# Editing a nanobody against a gammaproteobacterial orphan protein

The target is an orphan protein from Gammaproteobacteria, possibly one domain of it: MELYKQEFGQNFDLGFDFKDHPYLIDKSWHNDQCPSFYFKVGEQYYVLWVDYADVEQREEDTPRYVIVEAINEGTSELPEVYAGGGKIVFECEGYTDLKLFLACSQQSHVTH

The starting nanobody, numbered sequentially like the target: DVQLVESGGGLVQAGGSLRLSCAASGFTFSDAVMYWGRQAPGKGREWVSGIDPDGDSTAYASSVKGRFTISRDNAKNTLYLQMNNLKPEDTALYYCVKTEEIEDEDGDGITYINYWGQGTQVTVSS

Modelled complex:
């Protein structure tokens, strides 16, 4: 069972199919407000926070998806990724907008 | 072959406005997800704004939201970025980007291929 479901419930709805985004690494923890995932673009780490679809279940009046800059205090083999104090680089309510951002963050260059 | 040609950059004072254009060819523009990226001196590339194929969905980096507007004209194969209330930190080389999404047949995820133009320089003086 996926970590975010272990930490936040079997029926937690990310609003997207997690399998479509294998570069997201689940770091969810039940003492946080919602599930979280980290990913890397070049040398920079980021954390994606995924809040509840139902606004009434959210602890903050924030968009469902928030991406912040993060720091890896571990190694590349054993990452310890922390989002505390990081700059918000993107936020949105719907998966369509999240998908637009994630598409460009996963770099594969072909210049013509 | 994919060609993306940006224009409309220049030197502008803080608080000013510029409109960037990107002429696209070599693919079906109306089927493509498009976005603007930028690169400031000595920094990595940064996503700025994206738009879906029909223009119904747009998204913005937090640093530009409320100041920049992405749009497209599918009849002219042209992508636009209207930049208002420009700040010195917006100084960068701005790139038009075509994103191609490739889904793995086994359902293991999504692979992205990005095609970048040559860029147009925007310089915002304080």
């Amino acid at each position: 069972m996926e970590l975010y479901k272990q930490e936040f419930g079997q029926n937690f709805d990310l609003g997207f199919d997690f399998k479509d985004h294998p570069y997201l690494i689940d770091k969810s923890w039940h003492n946080d407000q919602c599930p979280s995932f980290y990913f890397k673009v070049g040398e920079q780490y980021y954390v994606l926070w995924v809040d509840y679809a139902d606004v009434e279940q959210r602890e903050e009046d924030t968009p469902r998806y928030v991406i912040v800059e993060a720091i890896n205090e571990g190694t590349s083999e054993l990452p310890e990724v922390y989002a505390g104090g990081g700059k918000i680089v993107f936020e949105c309510e719907g998966y369509t907008d999240l998908k637009l951002f994630l598409a460009c963050s996963q770099q594969s260059h072909v210049t013509h | 072959d994919v060609q993306l040609v940006e224009s409309g950059g220049g030197l502008v004072q803080a608080g000013g406005s510029l409109r960037l254009s990107c002429a696209a060819s070599g693919f079906t523009f109306s089927d493509a997800v498009m976005y603007w990226g930028r690169q400031a001196p000595g920094k990595g590339r940064e996503w700025v704004s994206g738009i879906d194929p029909d223009g119904d969905s747009t998204a913005y980096a937090s640093s530009v939201k409320g100041r920049f507007t992405i749009s497209r004209d599918n009849a002219k194969n042209t992508l636009y970025l209207q930049m208002n209330n420009l700040k010195p930190e917006d100084t960068a080389l701005y790139y038009c980007v075509k994103t191609e999404e490739i889904e793995d047949e086994d359902g293991d995820g999504i692979t992205y291929i990005n095609y970048w133009g040559q860029g147009t320089q925007v310089t915002v003086s304080s």

All structures and binding changes here are computed predictions, and none has been confirmed by measurement.

## 1. S57F and Y115L

Binder Ser57 in CDR2 grazes target Thr96, Asp97 and Leu100, and binder Tyr115 in CDR3 grazes target Val110. What do S57F and Y115L do?

The variant comes out behind the starting design in the prediction. Its placement is uncertain, so contacts cannot explain why. The starting design remains the running best.

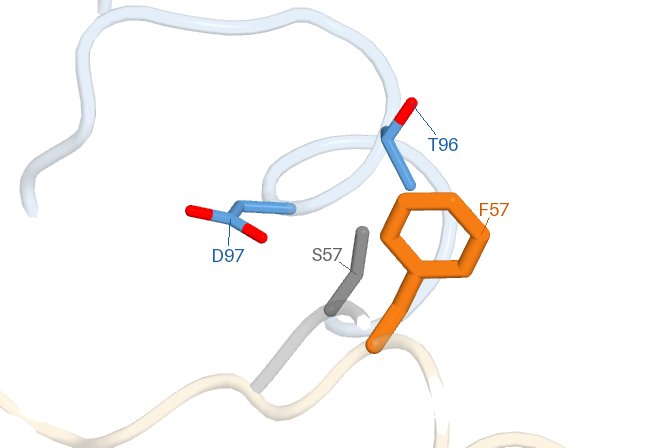
S57F near target Thr96 and Asp97, with the old side chain gray, the new one orange and target residues blue. Throughout, dashed lines are the polar contacts of just the one model drawn; the text counts only contacts that most of the models share.

## 2. Y35N, G50D and T99I

Binder Tyr35 (CDR1) rests against target Cys104, Gly50 (CDR2) brushes target Leu100, and Thr99 (CDR3) meets target Ala103. How do Y35N, G50D and T99I fare?

They come out behind in the prediction and are dropped. No reliable pose emerges, though Asn and Asp plausibly suit this nonpolar helix face poorly.

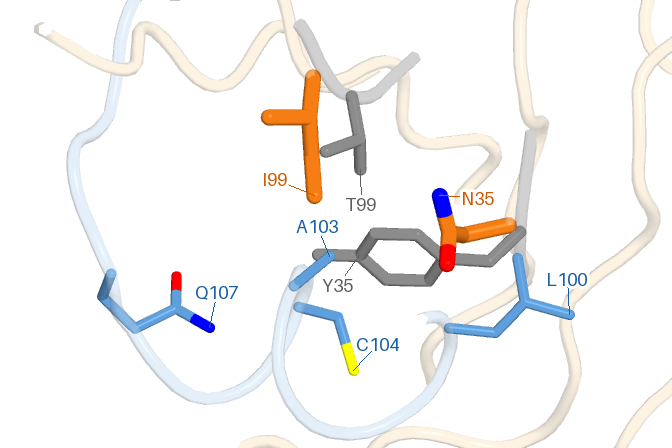
T99I and Y35N laid onto the earlier pose, with target Leu100, Ala103, Cys104 and Gln107.

## 3. E103F

Binder Glu103 in CDR3 has no lasting contact with the target. Does E103F matter?

The prediction puts it about level with the running best, which stays. Phenylalanine finds no stable partner either, so this position probably lies outside the interface.

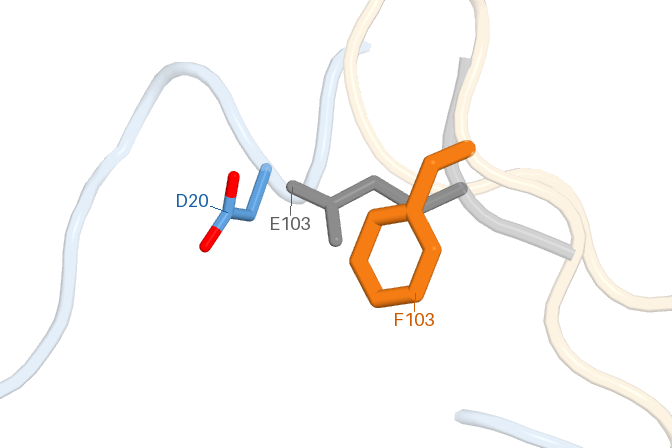
E103F with target Asp20.

## 4. S57T and N114S

Binder Ser57 skims target Thr96, Asp97 and Leu100, while Asn114 in CDR3 skims the target's stretch from Ala103 to Val110. What follows from S57T and N114S?

The variant comes out roughly even in the prediction and is not kept. Both edits preserve small polar side chains, which may explain the tie, but the pose is too uncertain to tell.

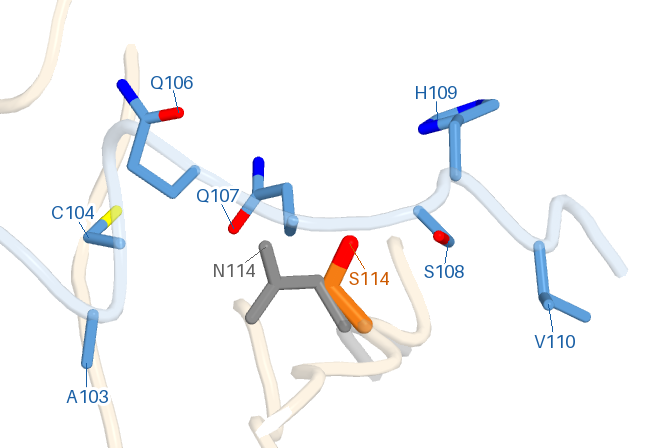
N114S with target Ala103, Cys104 and Gln106 through Val110.

## 5. A59P and T111L

Binder Ala59 in CDR2 lies against target Phe90 and Asp97, and Thr111 in CDR3 makes no regular contact. Where do A59P and T111L lead?

This variant comes out far ahead in the prediction and becomes the running best. Pro59 keeps alanine's partners and adds target Leu100. Binder Tyr35 now also touches Leu100 and hydrogen-bonds to its backbone, while binder Tyr112 leaves target Gln106. Proline's ring may fill the nonpolar space between Phe90 and Leu100. Leu111 has no consistent partner, but the edits' shares cannot be separated.

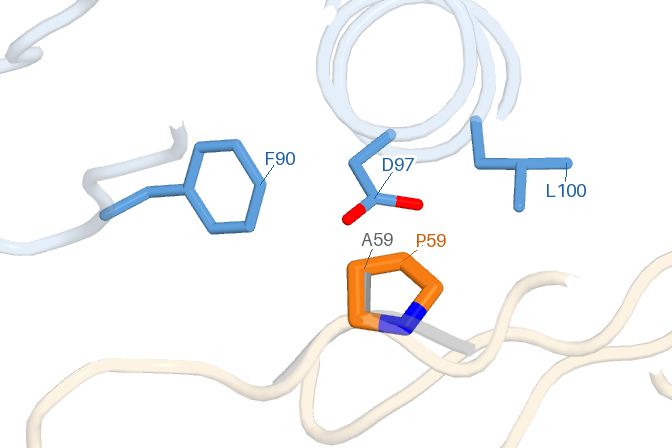
A59P with target Phe90, Asp97 and Leu100.

## 6. P59A and L111G

Binder Pro59 nestles against target Phe90, Asp97 and Leu100, while Leu111 holds no fixed contact. What happens with P59A and L111G?

The pair comes out far behind in the prediction and is discarded. The pose becomes unreliable. Losing proline's packing is a plausible cause, although glycine could also loosen CDR3.

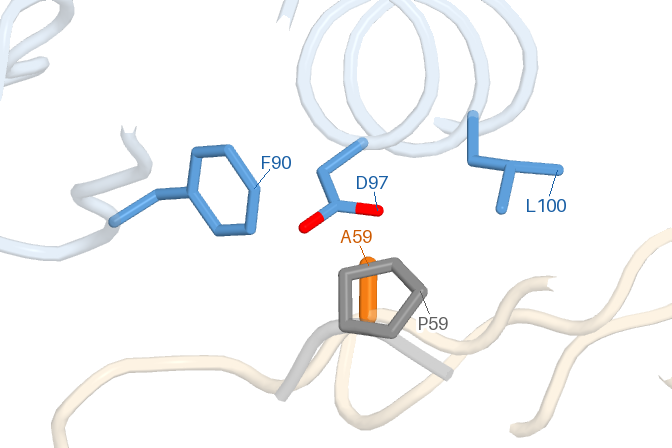
P59A with target Phe90, Asp97 and Leu100.

## 7. V33D, I51Y and E101Q

Target Leu100 is pressed by binder Val33 (CDR1) and grazed by Ile51 (CDR2). Binder Glu101 (CDR3) forms a salt bridge with target Lys99. How do V33D, I51Y and E101Q compare?

In the prediction they come out behind, leaving the running best unchanged. Asp33 still meets Leu100, Tyr51 still only grazes it, and Gln101 merely brushes Lys99. Binder Asp52 gains target Thr96, but binder Tyr35 loses Leu100. Breaking an ion pair and placing charge against leucine may both cost something.

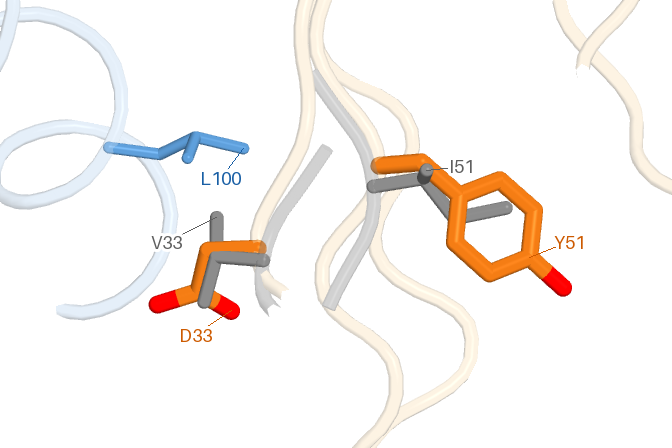
V33D and I51Y with target Leu100.

## 8. P59A, D108A and G109V

Binder Pro59 contacts target Phe90, Asp97 and Leu100. In CDR3, Asp108 brushes target Lys19, and Gly109 shares a backbone hydrogen bond with it. What comes of P59A, D108A and G109V?

The prediction leaves this variant far behind, with no trustworthy pose, and it is set aside. Removing proline again accompanies a large loss, but branched valine could also strain the loop.

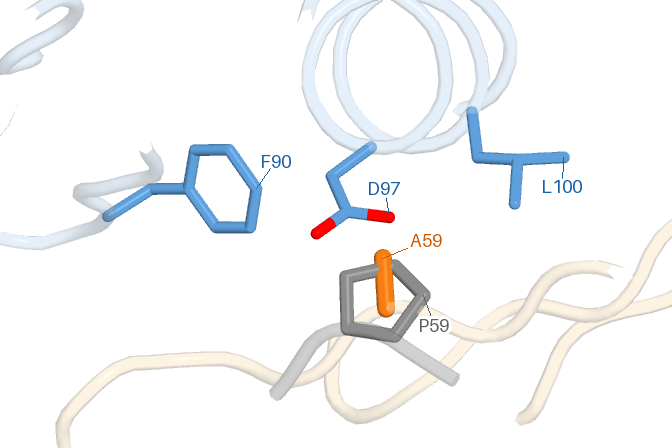
P59A beside target Phe90, Asp97 and Leu100.

## 9. I110Q and Y112R

In CDR3, binder Ile110 lies against target Asp20, their backbones hydrogen-bonded, and Tyr112 covers target Ala103. What is the effect of I110Q and Y112R?

Together they come out far behind in the prediction and are not carried forward. Gln110 only skims target Pro22, and Arg112 makes a backbone hydrogen bond with target Ser108. Binder Asn114 gains target Gln107, but binder Glu101 loses its salt bridge to target Lys99. These flexible polar side chains appear to replace the loop's anchors poorly.

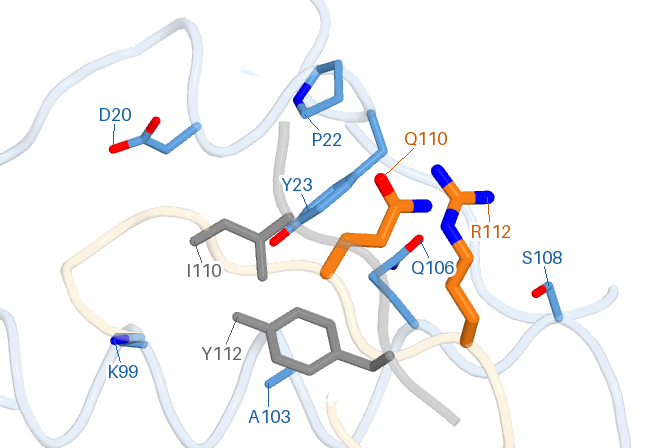
Y112R and I110Q with target residues including Asp20, Pro22, Lys99, Ala103 and Ser108.

## 10. Y35K, I102Y and Y112K

Binder Tyr35 touches target Leu100 and Cys104 and hydrogen-bonds to the Leu100 backbone. Binder Ile102 in CDR3 has no regular partner, and Tyr112 rests on target Ala103. How does the variant with Y35K, I102Y and Y112K do?

It comes out far behind in the prediction, so the running best stands. Its pose is unresolved, but charged lysines probably substitute badly for rings that cover nonpolar surface.

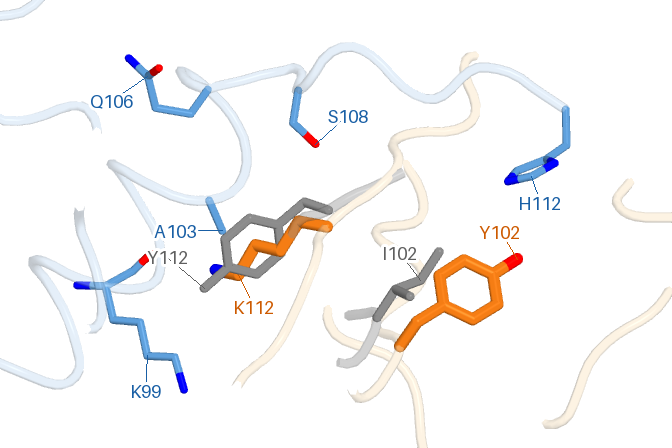
Y112K and I102Y laid onto the earlier pose, with target residues including Lys99, Ala103 and Gln106.

## 11. D108F and G109L

Binder Asp108 lightly touches target Lys19, and Gly109 bonds to it backbone to backbone. What do D108F and G109L bring?

The variant comes out behind in the prediction and is dropped. Phe108 finds no lasting partner, Leu109 just grazes target Asp20, and binder Ile110 stops packing against Asp20. Binder Tyr35 gains a hydrogen bond to the target's Cys104 backbone, and binder Tyr112 regains target Gln106. The extra bulk may unseat this part of CDR3.

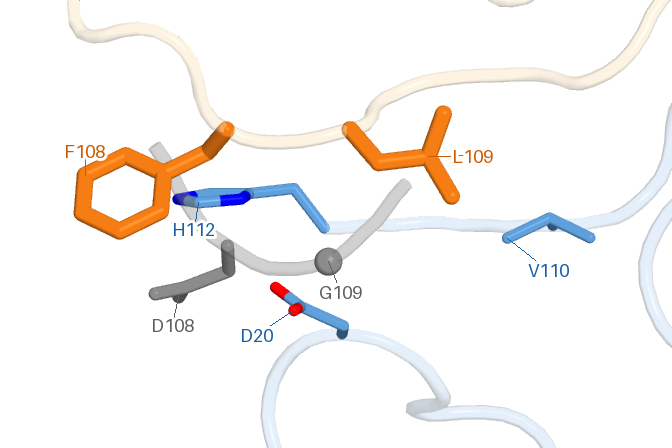
G109L and D108F, with the old binder laid onto the new pose, and target Asp20, Val110 and His112.

## 12. Y35I

Binder Tyr35 sits against target Leu100 and Cys104, donating a hydrogen bond to the Leu100 backbone. What does Y35I change?

This edit comes out ahead in the prediction, giving a new running best. Ile35 keeps the Cys104 contact, while the binder's framework Trp47 takes over both the packing and the hydrogen bond with Leu100. A smaller side chain that is still hydrophobic seems to let tryptophan settle against the helix.

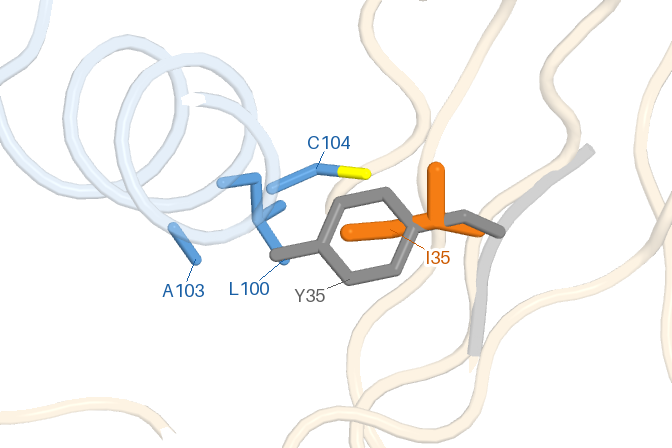
Y35I with target Leu100, Ala103 and Cys104.

## 13. G109P

Binder Gly109 now lightly touches target Lys19, Asp20 and Pro22. How does G109P fare?

Proline comes out behind in the prediction, and glycine stays. Pro109 leans on Asp20, but binder Ile110 loses its packing and backbone bond there. Binder Asp108 moves near the like-charged Asp20, and binder Asn114 loses a hydrogen bond to the target's Ala103 backbone. The loop probably needs glycine's small size or backbone freedom.

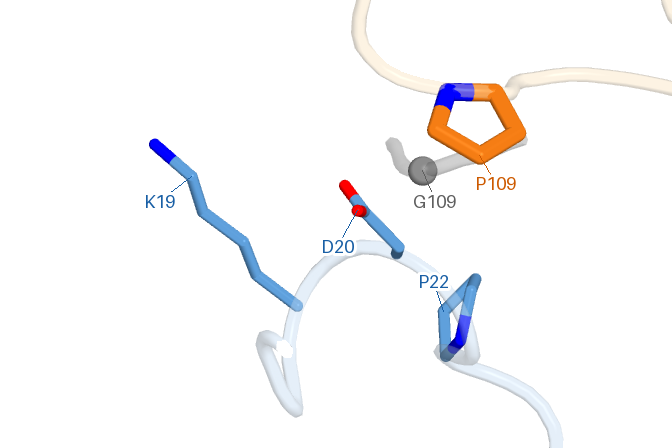
G109P with target Lys19, Asp20 and Pro22.

## 14. D52Y, D108S and I110Y

Binder Asp52 in CDR2 grazes target Leu100, Asp108 grazes target Lys19 and Pro22, and Ile110 holds target Asp20 through packing and a backbone bond. What results from D52Y, D108S and I110Y?

The trio comes out ahead in the prediction and becomes the running best, in a shifted pose. Tyr52 lies across target Thr96, Lys99 and Leu100, hydrogen-bonding to the Thr96 backbone. Ser108 meets target Tyr95 and makes a backbone hydrogen bond with Lys99, while Tyr110 spans target Asp20 and Gln106.

Binder Ile35 gains Leu100 as Val33 loosens from it, binder Tyr112 and Asn114 let go of target Ala103, and binder Asp104 nears the like-charged target Asp17 and Asp20. Broader coverage of the helix probably outweighs these costs, though no edit can be credited alone.

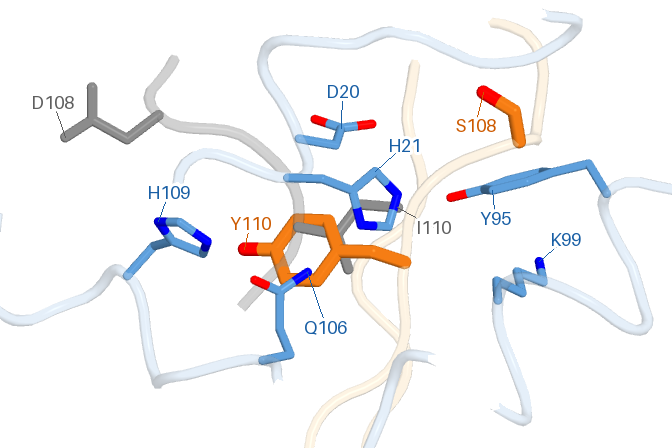
I110Y and D108S, with the old binder laid onto the new pose, and target residues including Asp20, Tyr95, Lys99 and Gln106.

## 15. Y110L, I113V and N114F

In CDR3, binder Tyr110 contacts target Asp20 and Gln106, Ile113 contacts target Ala103 and Cys104, and Asn114 has no settled partner. Where do Y110L, I113V and N114F land?

They come out far behind in the prediction and are discarded. The pose shifts: Leu110 only brushes target Lys99, Val113 disengages, and Phe114 takes up target Ala103, Cys104 and Gln107. Despite other new contacts, binder Trp47 loses target Leu100 and binder Tyr52 loses its packing with Lys99. Rearranging CDR3 may disturb the central grip on the helix.

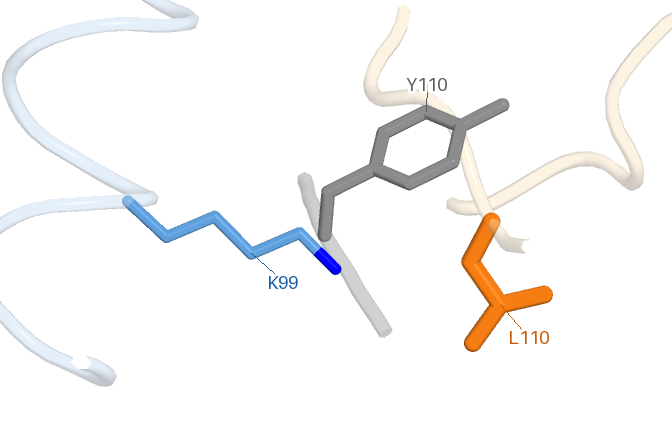
Y110L, with the old binder laid onto the new pose, and target Lys99.

## 16. V33Y, I35R and D104E

Binder Val33 skims target Leu100, Ile35 presses against it, and Asp104 in CDR3 sits near target Asp17 and Asp20. What about V33Y, I35R and D104E?

This variant comes out far behind in the prediction and is not kept. Without a dependable pose the cause is unclear, but arginine brings charge to a hydrophobic contact, and glutamate retains the potentially repulsive negative charge.

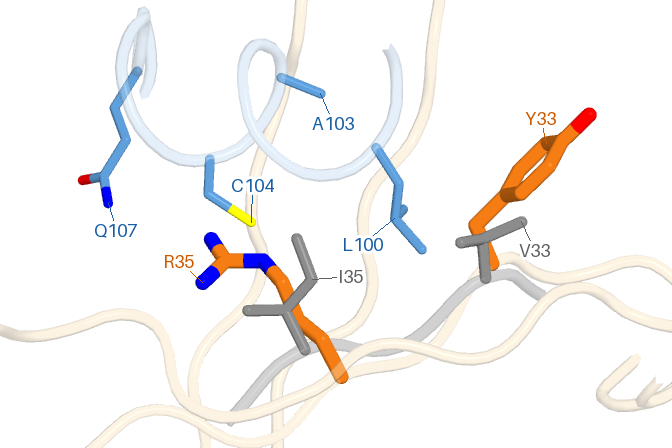
I35R and V33Y with target Leu100, Ala103, Cys104 and Gln107.

## 17. G109N

Binder Gly109 now forms a backbone hydrogen bond with target Tyr95. What does G109N do?

Asparagine comes out far behind in the prediction, so glycine remains. Asn109 loses that bond and only grazes target Asp20 and Lys99, while binder Tyr52 stops packing against Lys99. Binder Leu111 gains target Ala103 and binder Asp104 leaves the target's aspartates, evidently without compensating. The loop seems to accommodate a side chain here poorly.

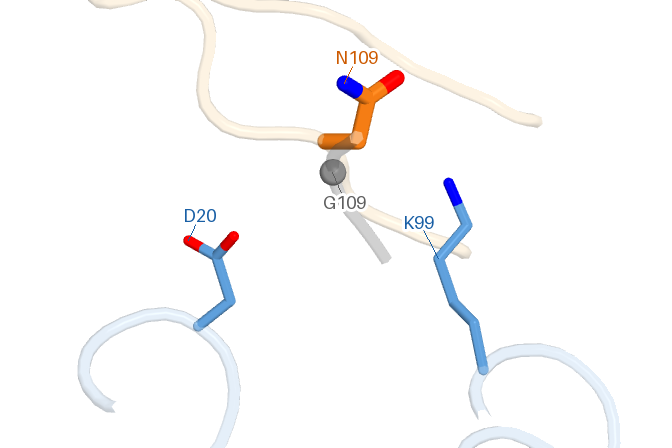
G109N with target Asp20 and Lys99.

## 18. P59H

Binder Pro59 fits against target Phe90, Asp97 and Leu100. How does P59H compare?

The prediction places histidine far behind, and proline is retained. No clear pose forms, but this single edit shows that the position matters. Histidine is probably too large and polar for the space.

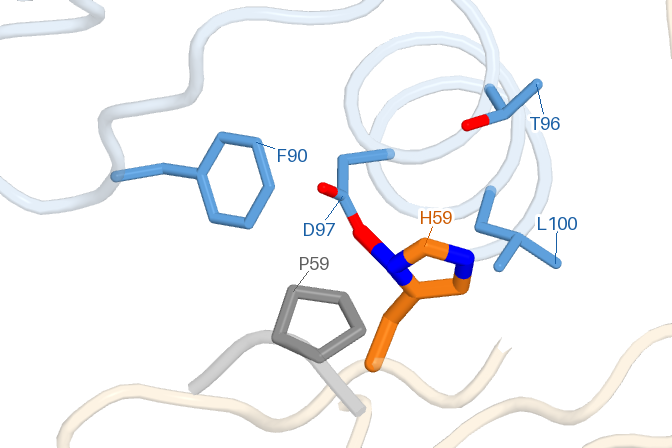
P59H with target Phe90, Thr96, Asp97 and Leu100.

## 19. G50I

Binder Gly50 makes only glancing contact with target Leu100. What is the result of G50I?

It comes out far behind in the prediction, leaving the running best in place. The pose is uncertain. Since the variant with Asp50 also trails, the likely problem is a lack of room for a sizeable side chain.

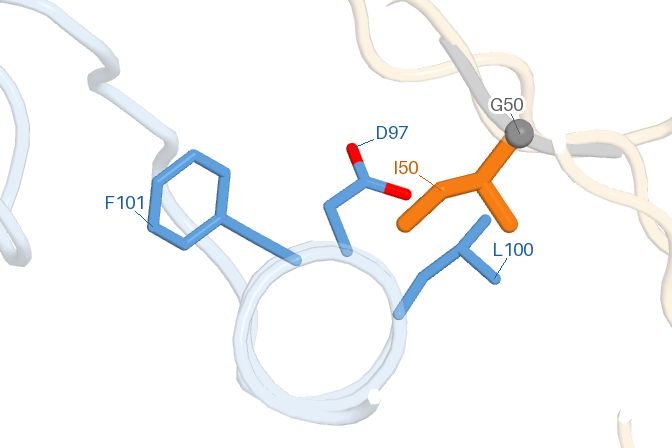
G50I laid onto the earlier pose, with target Asp97, Leu100 and Phe101.

## What this target wants

The best design overall is variant 14, which carries Y35I, D52Y, A59P, D108S, I110Y and T111L. It comes out far ahead of the start in the prediction, with a confidently modelled interface.

Its sequence: DVQLVESGGGLVQAGGSLRLSCAASGFTFSDAVMIWGRQAPGKGREWVSGIYPDGDSTPYASSVKGRFTISRDNAKNTLYLQMNNLKPEDTALYYCVKTEEIEDEDGSGYLYINYWGQGTQVTVSS

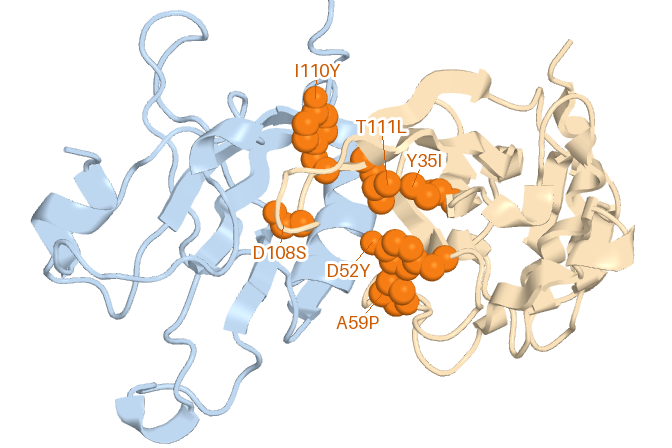
The final complex, with the target pale blue, the binder pale orange and side chains that differ from the start as orange spheres.

The predictions favor close, largely nonpolar coverage of the target's helix around Leu100 and of neighboring Phe90. On the binder, that means a modest hydrophobic side chain at 35, a compact proline at 59 and glycine at 50. Binder Trp47, never edited, covers target Phe90, Leu100, Phe101 and Cys104. Binder Leu111 ends up against target Lys99 and Leu100, and Ile113 against target Ala103 and Cys104.

Around this core, the favored design uses tyrosines at binder positions 52, 110 and 112, whose rings offer broad surfaces to the partly polar rim. Binder Glu101 pairs with target Lys99, Ser57 hydrogen-bonds to target Asp97, and Ser62 pairs its backbone with target Val89. Small Ser108 and flexible Gly109 lie at target Tyr95. Many of these preferences rest on combined edits and remain tentative.

The predictions most directly disfavor replacing binder Gly109, adding bulk at 50 and putting histidine at 59. Combined edits also argue against charged side chains at binder positions 33, 35 and 112, and against giving up the salt bridge to target Lys99.